# Shaping a nanobody around an isoleucine on a DUF1878 protein

An isoleucine sits among the acidic side chains of one helix in our target, a DUF1878 family protein from Bacillaceae. A nanobody is modelled against that helix, the following loop and the neighbouring helices. Every structure and binding verdict here comes from computation, not experiment.

Target: MDEEWRERIERLEFHQKLLMELIEEKHPFYRLIIKRKITEKEMSKLYSLCAVLERKLAEERKQGMVYHGELLDEFIGELNPKLNPEETIMALKKQGLYIDLVTVLQDRIRERRIGGND

Starting nanobody: QVQLVETGGGSVQAGDSLTLSCAASERPLSEYNIGWYRQVPGKEREPVAALRGIRDTANYADSVEGRFTISRDNAKNTMYLRMSSLKPEDTAVYYCAAVPKSDTSFVMKYWGQGTQVTVSS

Folding the sequences together gives this model.
């Protein structure tokens, strides 16, 4: 019984490896999710976070704000610990998800890198 | 640079609670994003909990959410991992880790030596 489950898991993991090699670079966010072993529940929380931040971005734009620096800090704080913030932002952007939000977040990271803030 | 030392590991039974401490020196922990990781021999080190951002938002891996709590005491320059309802699968070496909040790579750079937690069924 333990041997049967072990063999089934090993076969699934092998097939997953082959599928990852067959996937072209069109879905870098899904590749990241698989690589970091993000569960469906964890992925749903990430989508909810992004949706909340998109609404905040829209509200800030209505008020004439252009900087949006606190959105990055909220993303960093709320992001699942299995995920790197910059890697996740880049993967979402390259896969065409939450484009307006992740472009703003990426710009804030680049500005911190150039300015040496904090 | 910041130096980290874990304490509080040990052997307990399933269902017990245990609190790990990570004392920091040389720099204030408030300047860092911080986290706890664990490693079972033969497997990759995995993240367990993190306290990140200006607001120090706590976040957890699903496997420990609701059972573990990360916190920081700035006056003692110490971070904690309170573990409750421990399970045998929580058996691992636990590491505290830190990276400056200003670091744009977001990759943990400073690590403690690790402390063993063993949970018997």
């Amino acid at each position: 019984m333990d041997e049967e489950w072990r063999e089934r898991i090993e076969r699934l993991e092998f097939h997953q490896k082959l599928l990852m090699e067959l996937i072209e670079e069109k879905h870098p966010f899904y590749r990241l999710i698989i690589k970091r072993k993000i569960t469906e529940k964890e992925m749903s929380k990430l989508y909810s976070l992004c949706a909340v931040l998109e609404r905040k971005l829209a509200e800030e734009r209505k008020q004439g704000m252009v900087y949006h620096g606190e959105l990055l800090d909220e993303f960093i704080g709320e992001l699942n610990p299995k995920l790197n913030p910059e890697e996740t932002i880049m993967a979402l952007k390259k896969q065409g998800l939450y484009i307006d939000l992740v472009t703003v977040l990426q710009d804030r990271i680049r500005e911190r890198r150039i300015g040496g803030n904090d | 640079q910041v130096q980290l030392v874990e304490t509080g590991g040990g052997s307990v039974q399933a269902g017990d609670s245990l609190t790990l401490s990570c004392a920091a020196s040389e720099r204030p922990l408030s300047e860092y994003n911080i986290g706890w990781y664990r490693q079972v021999p033969g497997k990759e080190r995995e993240p367990v909990a993190a306290l990140r951002g200006i607001r120090d938002t706590a976040n957890y891996a699903d496997s420990v959410e609701g059972r573990f709590t990360i916190s920081r005491d700035n006056a003692k320059n110490t971070m904690y991992l309170r573990m409750s309802s421990l399970k045998p699968e929580d058996t691992a070496v636990y590491y505290c880790a830190a990276v400056p909040k200003s670091d744009t790579s977001f990759v943990m750079k400073y690590w403690g030596q690790g402390t063993q937690v063993t949970v018997s069924s």

Numbering runs sequentially along each chain, not by an antibody scheme. The isoleucine is the target's Ile76, and the nanobody's Phe106 rests against it. Every substitution is in the nanobody, and each variant is built on the running best.

## Glycine 53 to glutamate

Is this variant a stronger predicted binder than the starting design, or a weaker one? Far weaker. Gly53, in CDR2, only grazes the target's Asp73 and Ile76, and with glutamate no reliable pose emerges. A larger, negative side chain probably suits neither the space nor the nearby acid.

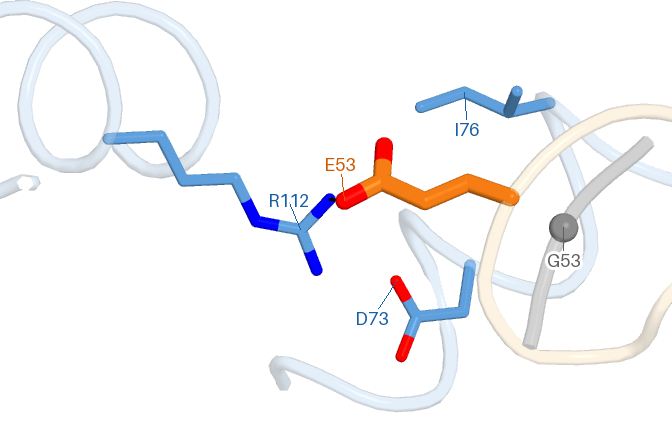
Glycine 53 to glutamate near Asp73, Ile76 and Arg112, with the old side chain gray, the new one orange and target residues blue. Throughout, dashed lines are the polar contacts of just the one model drawn; some don't hold up in repeat predictions, and the text doesn't count them.

## Isoleucine 54 to histidine

Does histidine here make the modelled nanobody stick better? Yes. Ile54 in CDR2 merely leans on the target's Asp73, while His54 adds side-chain and backbone hydrogen bonds to it. A donor likely suits a carboxylate better than a hydrocarbon does. His54 is carried forward.

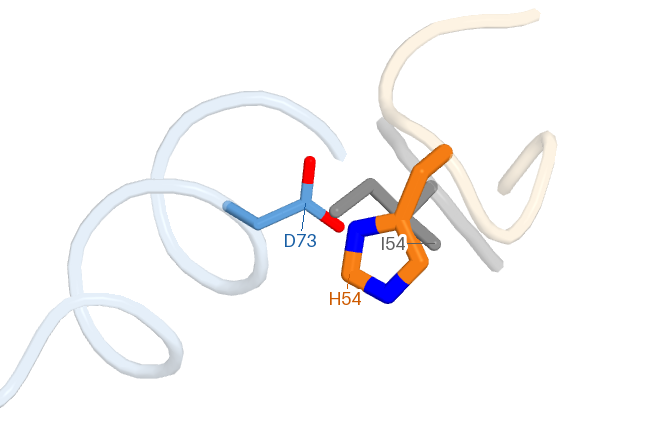
Isoleucine 54 to histidine beside the target's Asp73.

## Arginine 55 to lysine, threonine 57 to serine, threonine 104 to isoleucine

Is this trio predicted to strengthen or weaken binding? To weaken it greatly, leaving no dependable pose. In CDR2, Arg55 only brushes the target's Asp73 and Thr57 touches Gly77. In CDR3, Thr104 hydrogen-bonds to the target's Arg113. Losing that hydroxyl may matter, but no single substitution can be blamed.

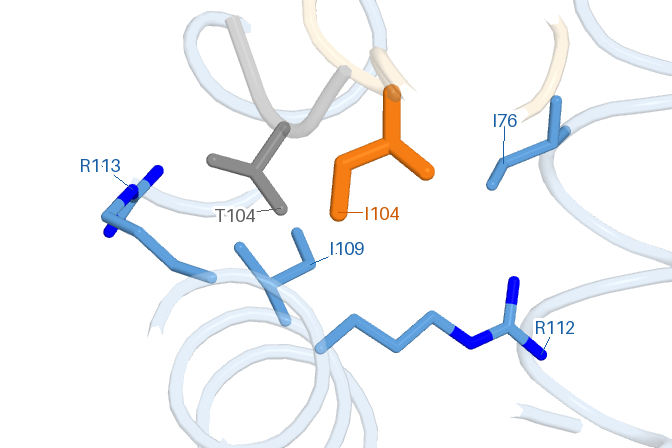
Threonine 104 to isoleucine near the target's Ile109, Arg112 and Arg113.

## Threonine 57 to asparagine

Any predicted binding penalty here? None; it's a bonus. Asn57 keeps threonine's contact with the target's Gly77 and also reaches Glu78, forming a hydrogen bond that its longer amide plausibly allows. The nanobody's Arg52 gains contacts with Ile76 and the Asn80 backbone too. Asn57 stays.

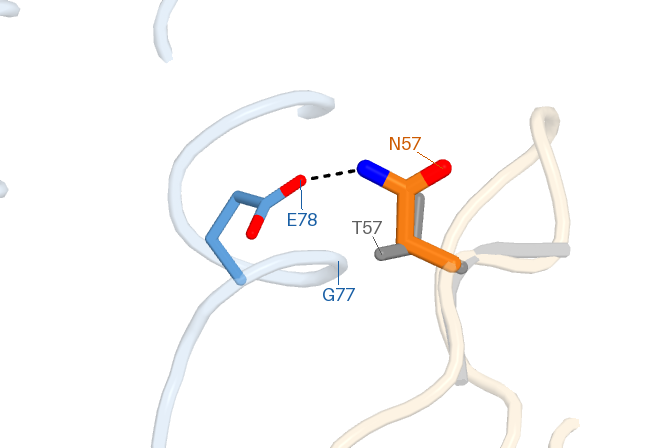
Threonine 57 to asparagine beside the target's Gly77 and Glu78.

## Asparagine 59 to valine

If built, would this variant be expected to beat the running best? Probably not; it falls far short, with no trustworthy pose. Asn59 in CDR2 hydrogen-bonds to the backbone of the target's Gly77 and touches Glu78 and Leu79. Valine cannot make that bond, which may matter in this background.

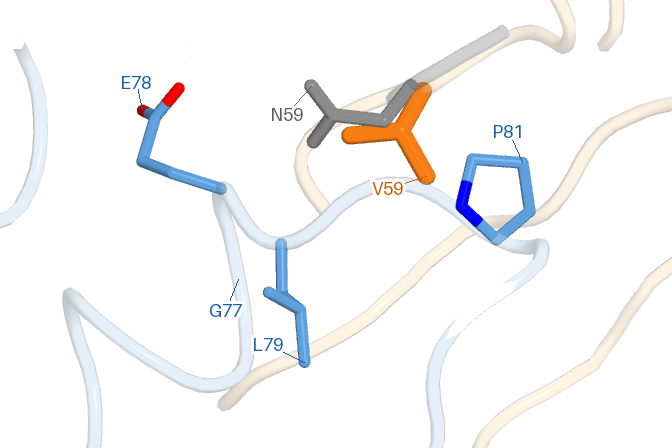
Asparagine 59 to valine alone, near the target's Gly77, Glu78, Leu79 and Pro81.

## Asparagine 33 to aspartate, asparagine 59 to valine, serine 105 to threonine

Stronger or weaker in the prediction? Stronger. Val59 now nestles against the target's Glu78 and Pro81, whose ring suits a nonpolar neighbour. Position 33 in CDR1 goes from no lasting contact to grazing Ile76, and Thr105 in CDR3 keeps serine's backbone hydrogen bond to Asn84. Valine's effect evidently depends on its company, though the contacts don't show why. All three are kept.

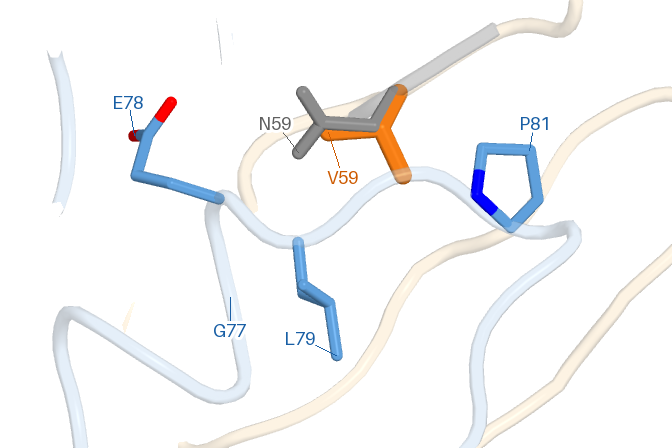
Asparagine 59 to valine in the triple variant, near the target's Glu78 and Pro81.

## Threonine 104 to glutamine

Does glutamine improve the computed grip? No, it makes it much worse, and no convincing pose remains. Thr104 lies against the target's Arg112 and Arg113, hydrogen-bonding to Arg113 through both backbone and side chain. Glutamine's polar group may sit too far out to replace the hydroxyl.

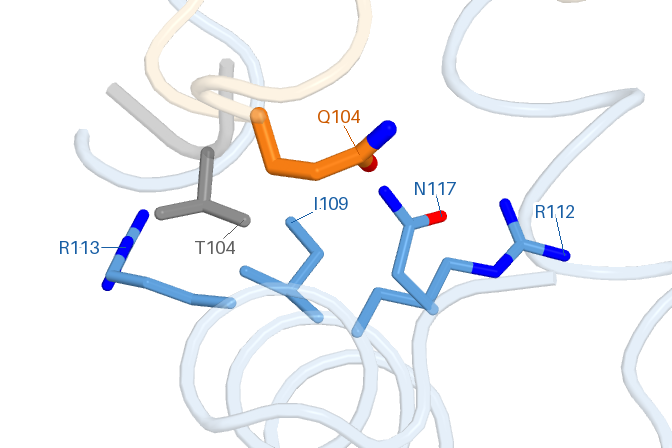
Threonine 104 to glutamine near the target's Ile109, Arg112, Arg113 and Asn117.

## Isoleucine 34 to leucine, proline 100 to histidine

Is this pair predicted to strengthen or weaken binding? To strengthen it. Neither position, in CDR1 and CDR3 respectively, holds a target contact before or after. Elsewhere, the nanobody's Arg55 gains a salt bridge to Glu70, while its Asp62 loses one to Lys45. The benefit may be indirect, through loop shape. Both substitutions are carried forward.

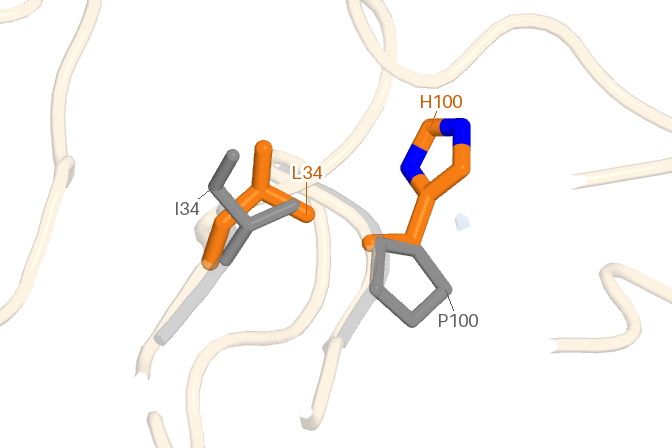
Isoleucine 34 to leucine and proline 100 to histidine, with no target residue close enough to draw.

## Aspartate 33 to methionine, arginine 52 to leucine, glycine 53 to tyrosine

Any penalty in the model? Yes, a large one, with no credible pose. Arg52 in CDR2 lies on the target's Ile76 and hydrogen-bonds to the backbone of Leu79, Asn80 and Leu83, which leucine cannot do. Asp33 and Gly53, both skimming Ile76, also become bulkier, so the cause is unresolved.

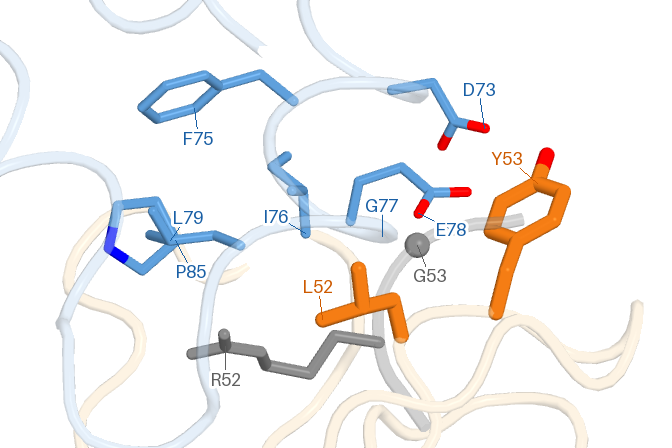
Arginine 52 to leucine and glycine 53 to tyrosine, laid onto the earlier pose near the target's Asp73, Ile76 and Leu79.

## Threonine 104 to glutamine, with Leu34 and His100 present

Would glutamine be expected to beat the running best now? Probably not; it falls short. This time a pose holds, and Gln104 keeps the contacts with the target's Arg112 and Arg113, including the backbone hydrogen bond. The side-chain bond to Arg113 disappears, supporting a role for threonine's short hydroxyl.

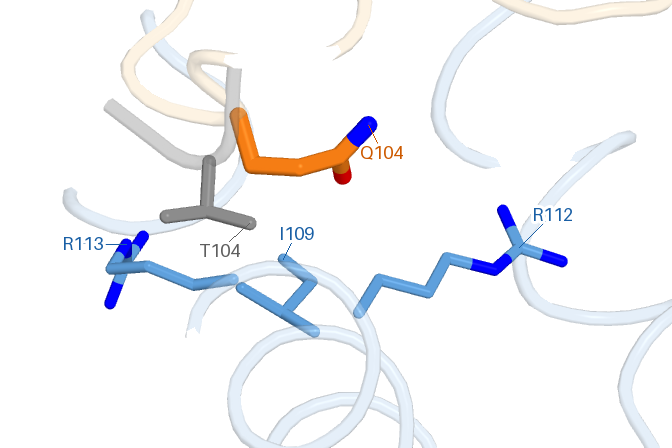
Threonine 104 to glutamine in the newer background, near the target's Ile109, Arg112 and Arg113.

## Arginine 52 to isoleucine, phenylalanine 106 to methionine

Is this a stronger or a weaker predicted binder? Much weaker, without a reliable pose. Isoleucine cannot supply Arg52's hydrogen bonds to the target's loop. Methionine replaces a rigid CDR3 ring seated against the target's Ile76, Pro85, Glu86 and Ile109. Either loss could be responsible.

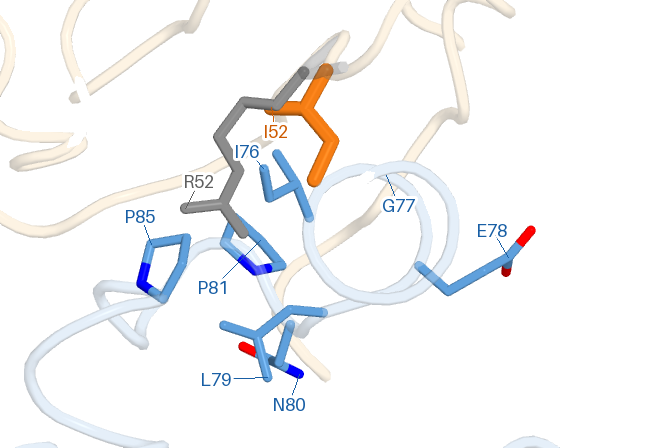
Arginine 52 to isoleucine, laid onto the earlier pose near the target's Ile76, Leu79 and Asn80.

## Arginine 55 to lysine, asparagine 57 to serine

Does this pair stick better in the model? No, binding stays roughly where it is. Ser57 preserves asparagine's hydrogen bond to the target's Glu78. Lys55 gives up arginine's salt bridges to Glu70 and Glu74 and only brushes Asp73, so those bridges appear dispensable here. The running best is unchanged.

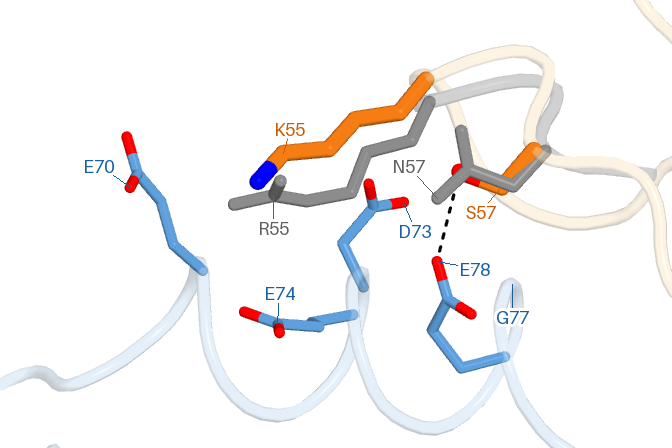
Arginine 55 to lysine and asparagine 57 to serine along the target's Glu70, Asp73, Glu74 and Glu78.

## Glycine 53 to threonine

Is threonine predicted to strengthen or weaken binding? To weaken it sharply. Thr53 loses glycine's light touch on the target's Asp73 and Ile76, and the neighbouring His54 loses its backbone hydrogen bond to Asp73. A branched side chain may push CDR2 out of register.

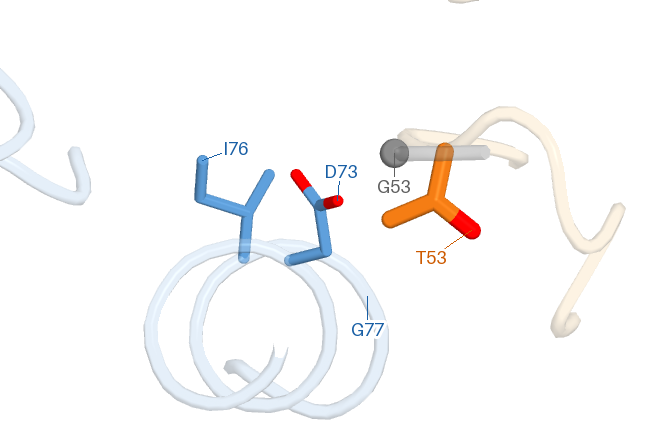
Glycine 53 to threonine near the target's Asp73, Ile76 and Gly77.

## Alanine 50 to threonine

Any computed penalty from this substitution? Yes, a clear one. Both residues meet the target's Pro81 from CDR2, but with threonine the nanobody's Arg55 and Asn57 fit less closely against Glu74 and Glu78, and its Asp62 loses a hydrogen bond to Thr39. The extra bulk may shift the whole fit.

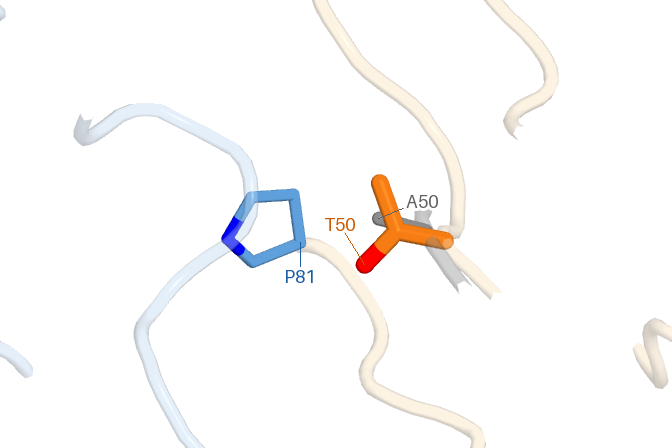
Alanine 50 to threonine beside the target's Pro81.

## Alanine 50 to proline, arginine 55 to glutamine

Would this variant be expected to outdo the running best? Probably not; it falls well short. Pro50 still touches the target's Pro81, but Gln55 loses all of arginine's lasting contacts, and the nanobody's Arg52 and His54 each drop a hydrogen bond. Proline may distort the backbone, or the lost positive charge may matter beside an acidic helix.

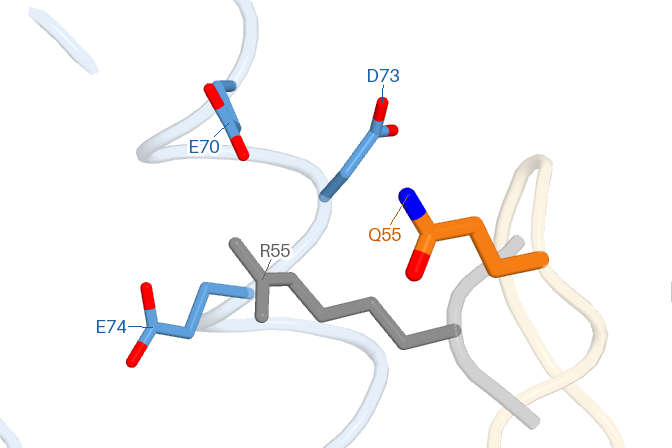
Arginine 55 to glutamine near the target's Glu70, Asp73 and Glu74.

## Asparagine 57 to histidine, phenylalanine 106 to tyrosine

Stronger or weaker, as modelled? Far weaker. His57 retains asparagine's contacts with the target's Glu78. Tyr106 keeps Ile76, Pro85 and Ile109 but loses Glu86, and the nanobody's Arg55 lets go of Glu74. The added hydroxyl may fit this largely nonpolar patch poorly, though the pairing leaves that unproven.

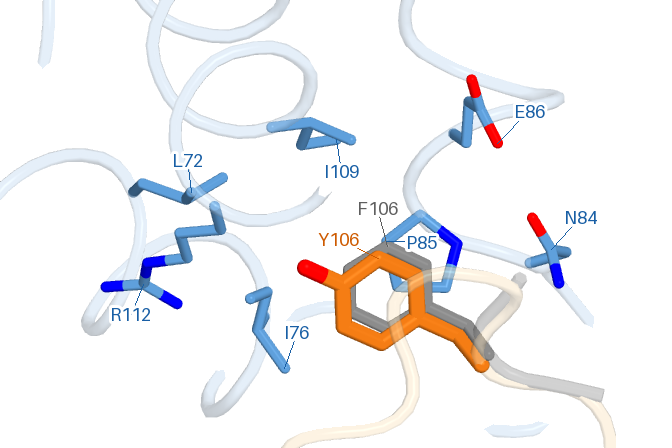
Phenylalanine 106 to tyrosine among the target's Ile76, Pro85, Glu86 and Ile109.

## Phenylalanine 106 to leucine

Does leucine improve predicted binding? No, it makes it far worse, and no dependable pose survives. Leucine is nonpolar too, but probably lacks the breadth to span the target's Ile76, Pro85, Glu86 and Ile109 as the ring does.

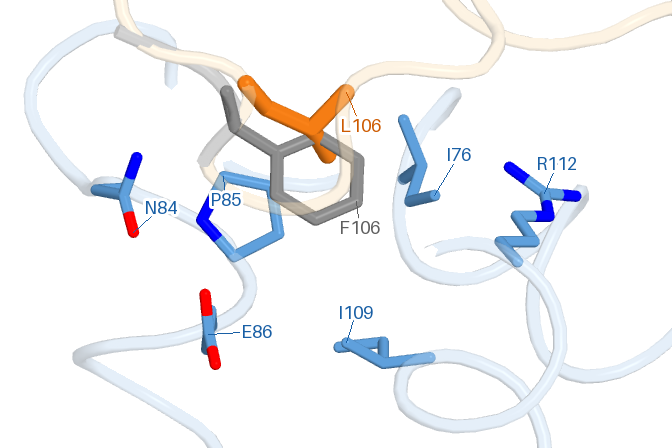
Phenylalanine 106 to leucine among the target's Ile76, Pro85, Glu86 and Ile109.

## Serine 102 to lysine

Is lysine predicted to strengthen or weaken binding? Neither; it stays about the same. Ser102 in CDR3 has no lasting target contact, and Lys102 only grazes the target's terminal Asp118, probably too fleetingly for the opposite charges to help. Serine stays.

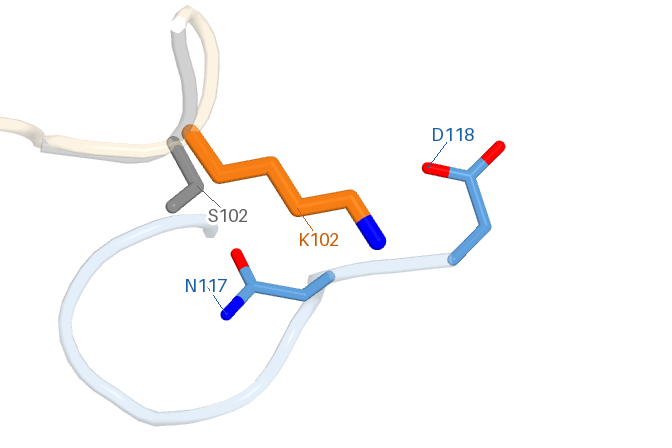
Serine 102 to lysine near the target's Asn117 and Asp118.

## Glycine 53 to alanine

Any predicted penalty from one added methyl group? Yes, a severe one, with no reliable pose. Like glutamate and threonine, alanine fares badly beside the target's Asp73 and Ile76. The position seems to need glycine's tiny size or its backbone freedom.

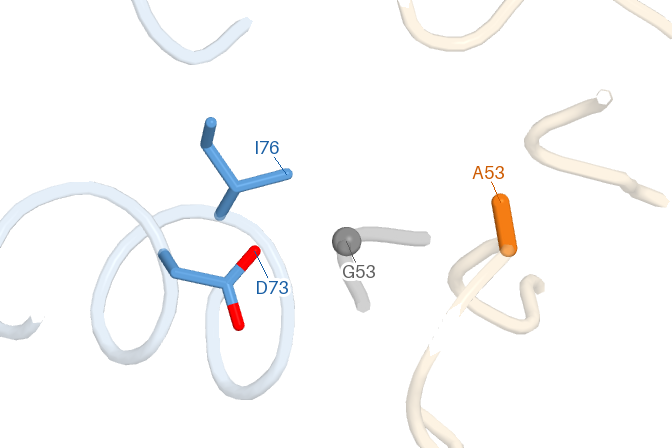
Glycine 53 to alanine, laid onto the earlier pose near the target's Asp73 and Ile76.

## What this target wants

The best design carries Asp33, Leu34, His54, Asn57, Val59, His100 and Thr105. It is predicted to bind far better than the start, with a confidently modelled interface.

Final nanobody: QVQLVETGGGSVQAGDSLTLSCAASERPLSEYDLGWYRQVPGKEREPVAALRGHRDNAVYADSVEGRFTISRDNAKNTMYLRMSSLKPEDTAVYYCAAVHKSDTTFVMKYWGQGTQVTVSS

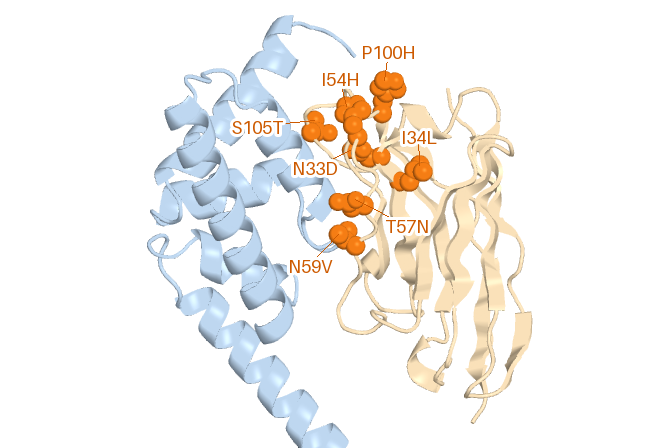
The final complex, with the target pale blue, the nanobody pale orange and side chains that differ from the start as orange spheres.

The predictions favor phenylalanine at nanobody position 106 against the target's Ile76, Pro85 and Ile109, and a short hydroxyl at 104 facing Arg113. Along the acidic helix they favor hydrogen-bond donors, with His54 for Asp73 and Asn57 for Glu78. Arg52, which holds the target's loop backbone, looks worth keeping, although it is never changed alone.

Position 50 does best as alanine beside the target's Pro81, while Val59 works only alongside other substitutions. At 55, arginine reaches the glutamates, but lysine is tolerated together with Ser57. In the framework, Pro47 meets the target's Pro81 and Lys82, Asp62 bonds to Thr39 and Glu65 pairs with Lys45, all untested by substitution.

The models argue against any side chain at 53, extra bulk at 50, glutamine at 104 and giving up the phenyl ring at 106.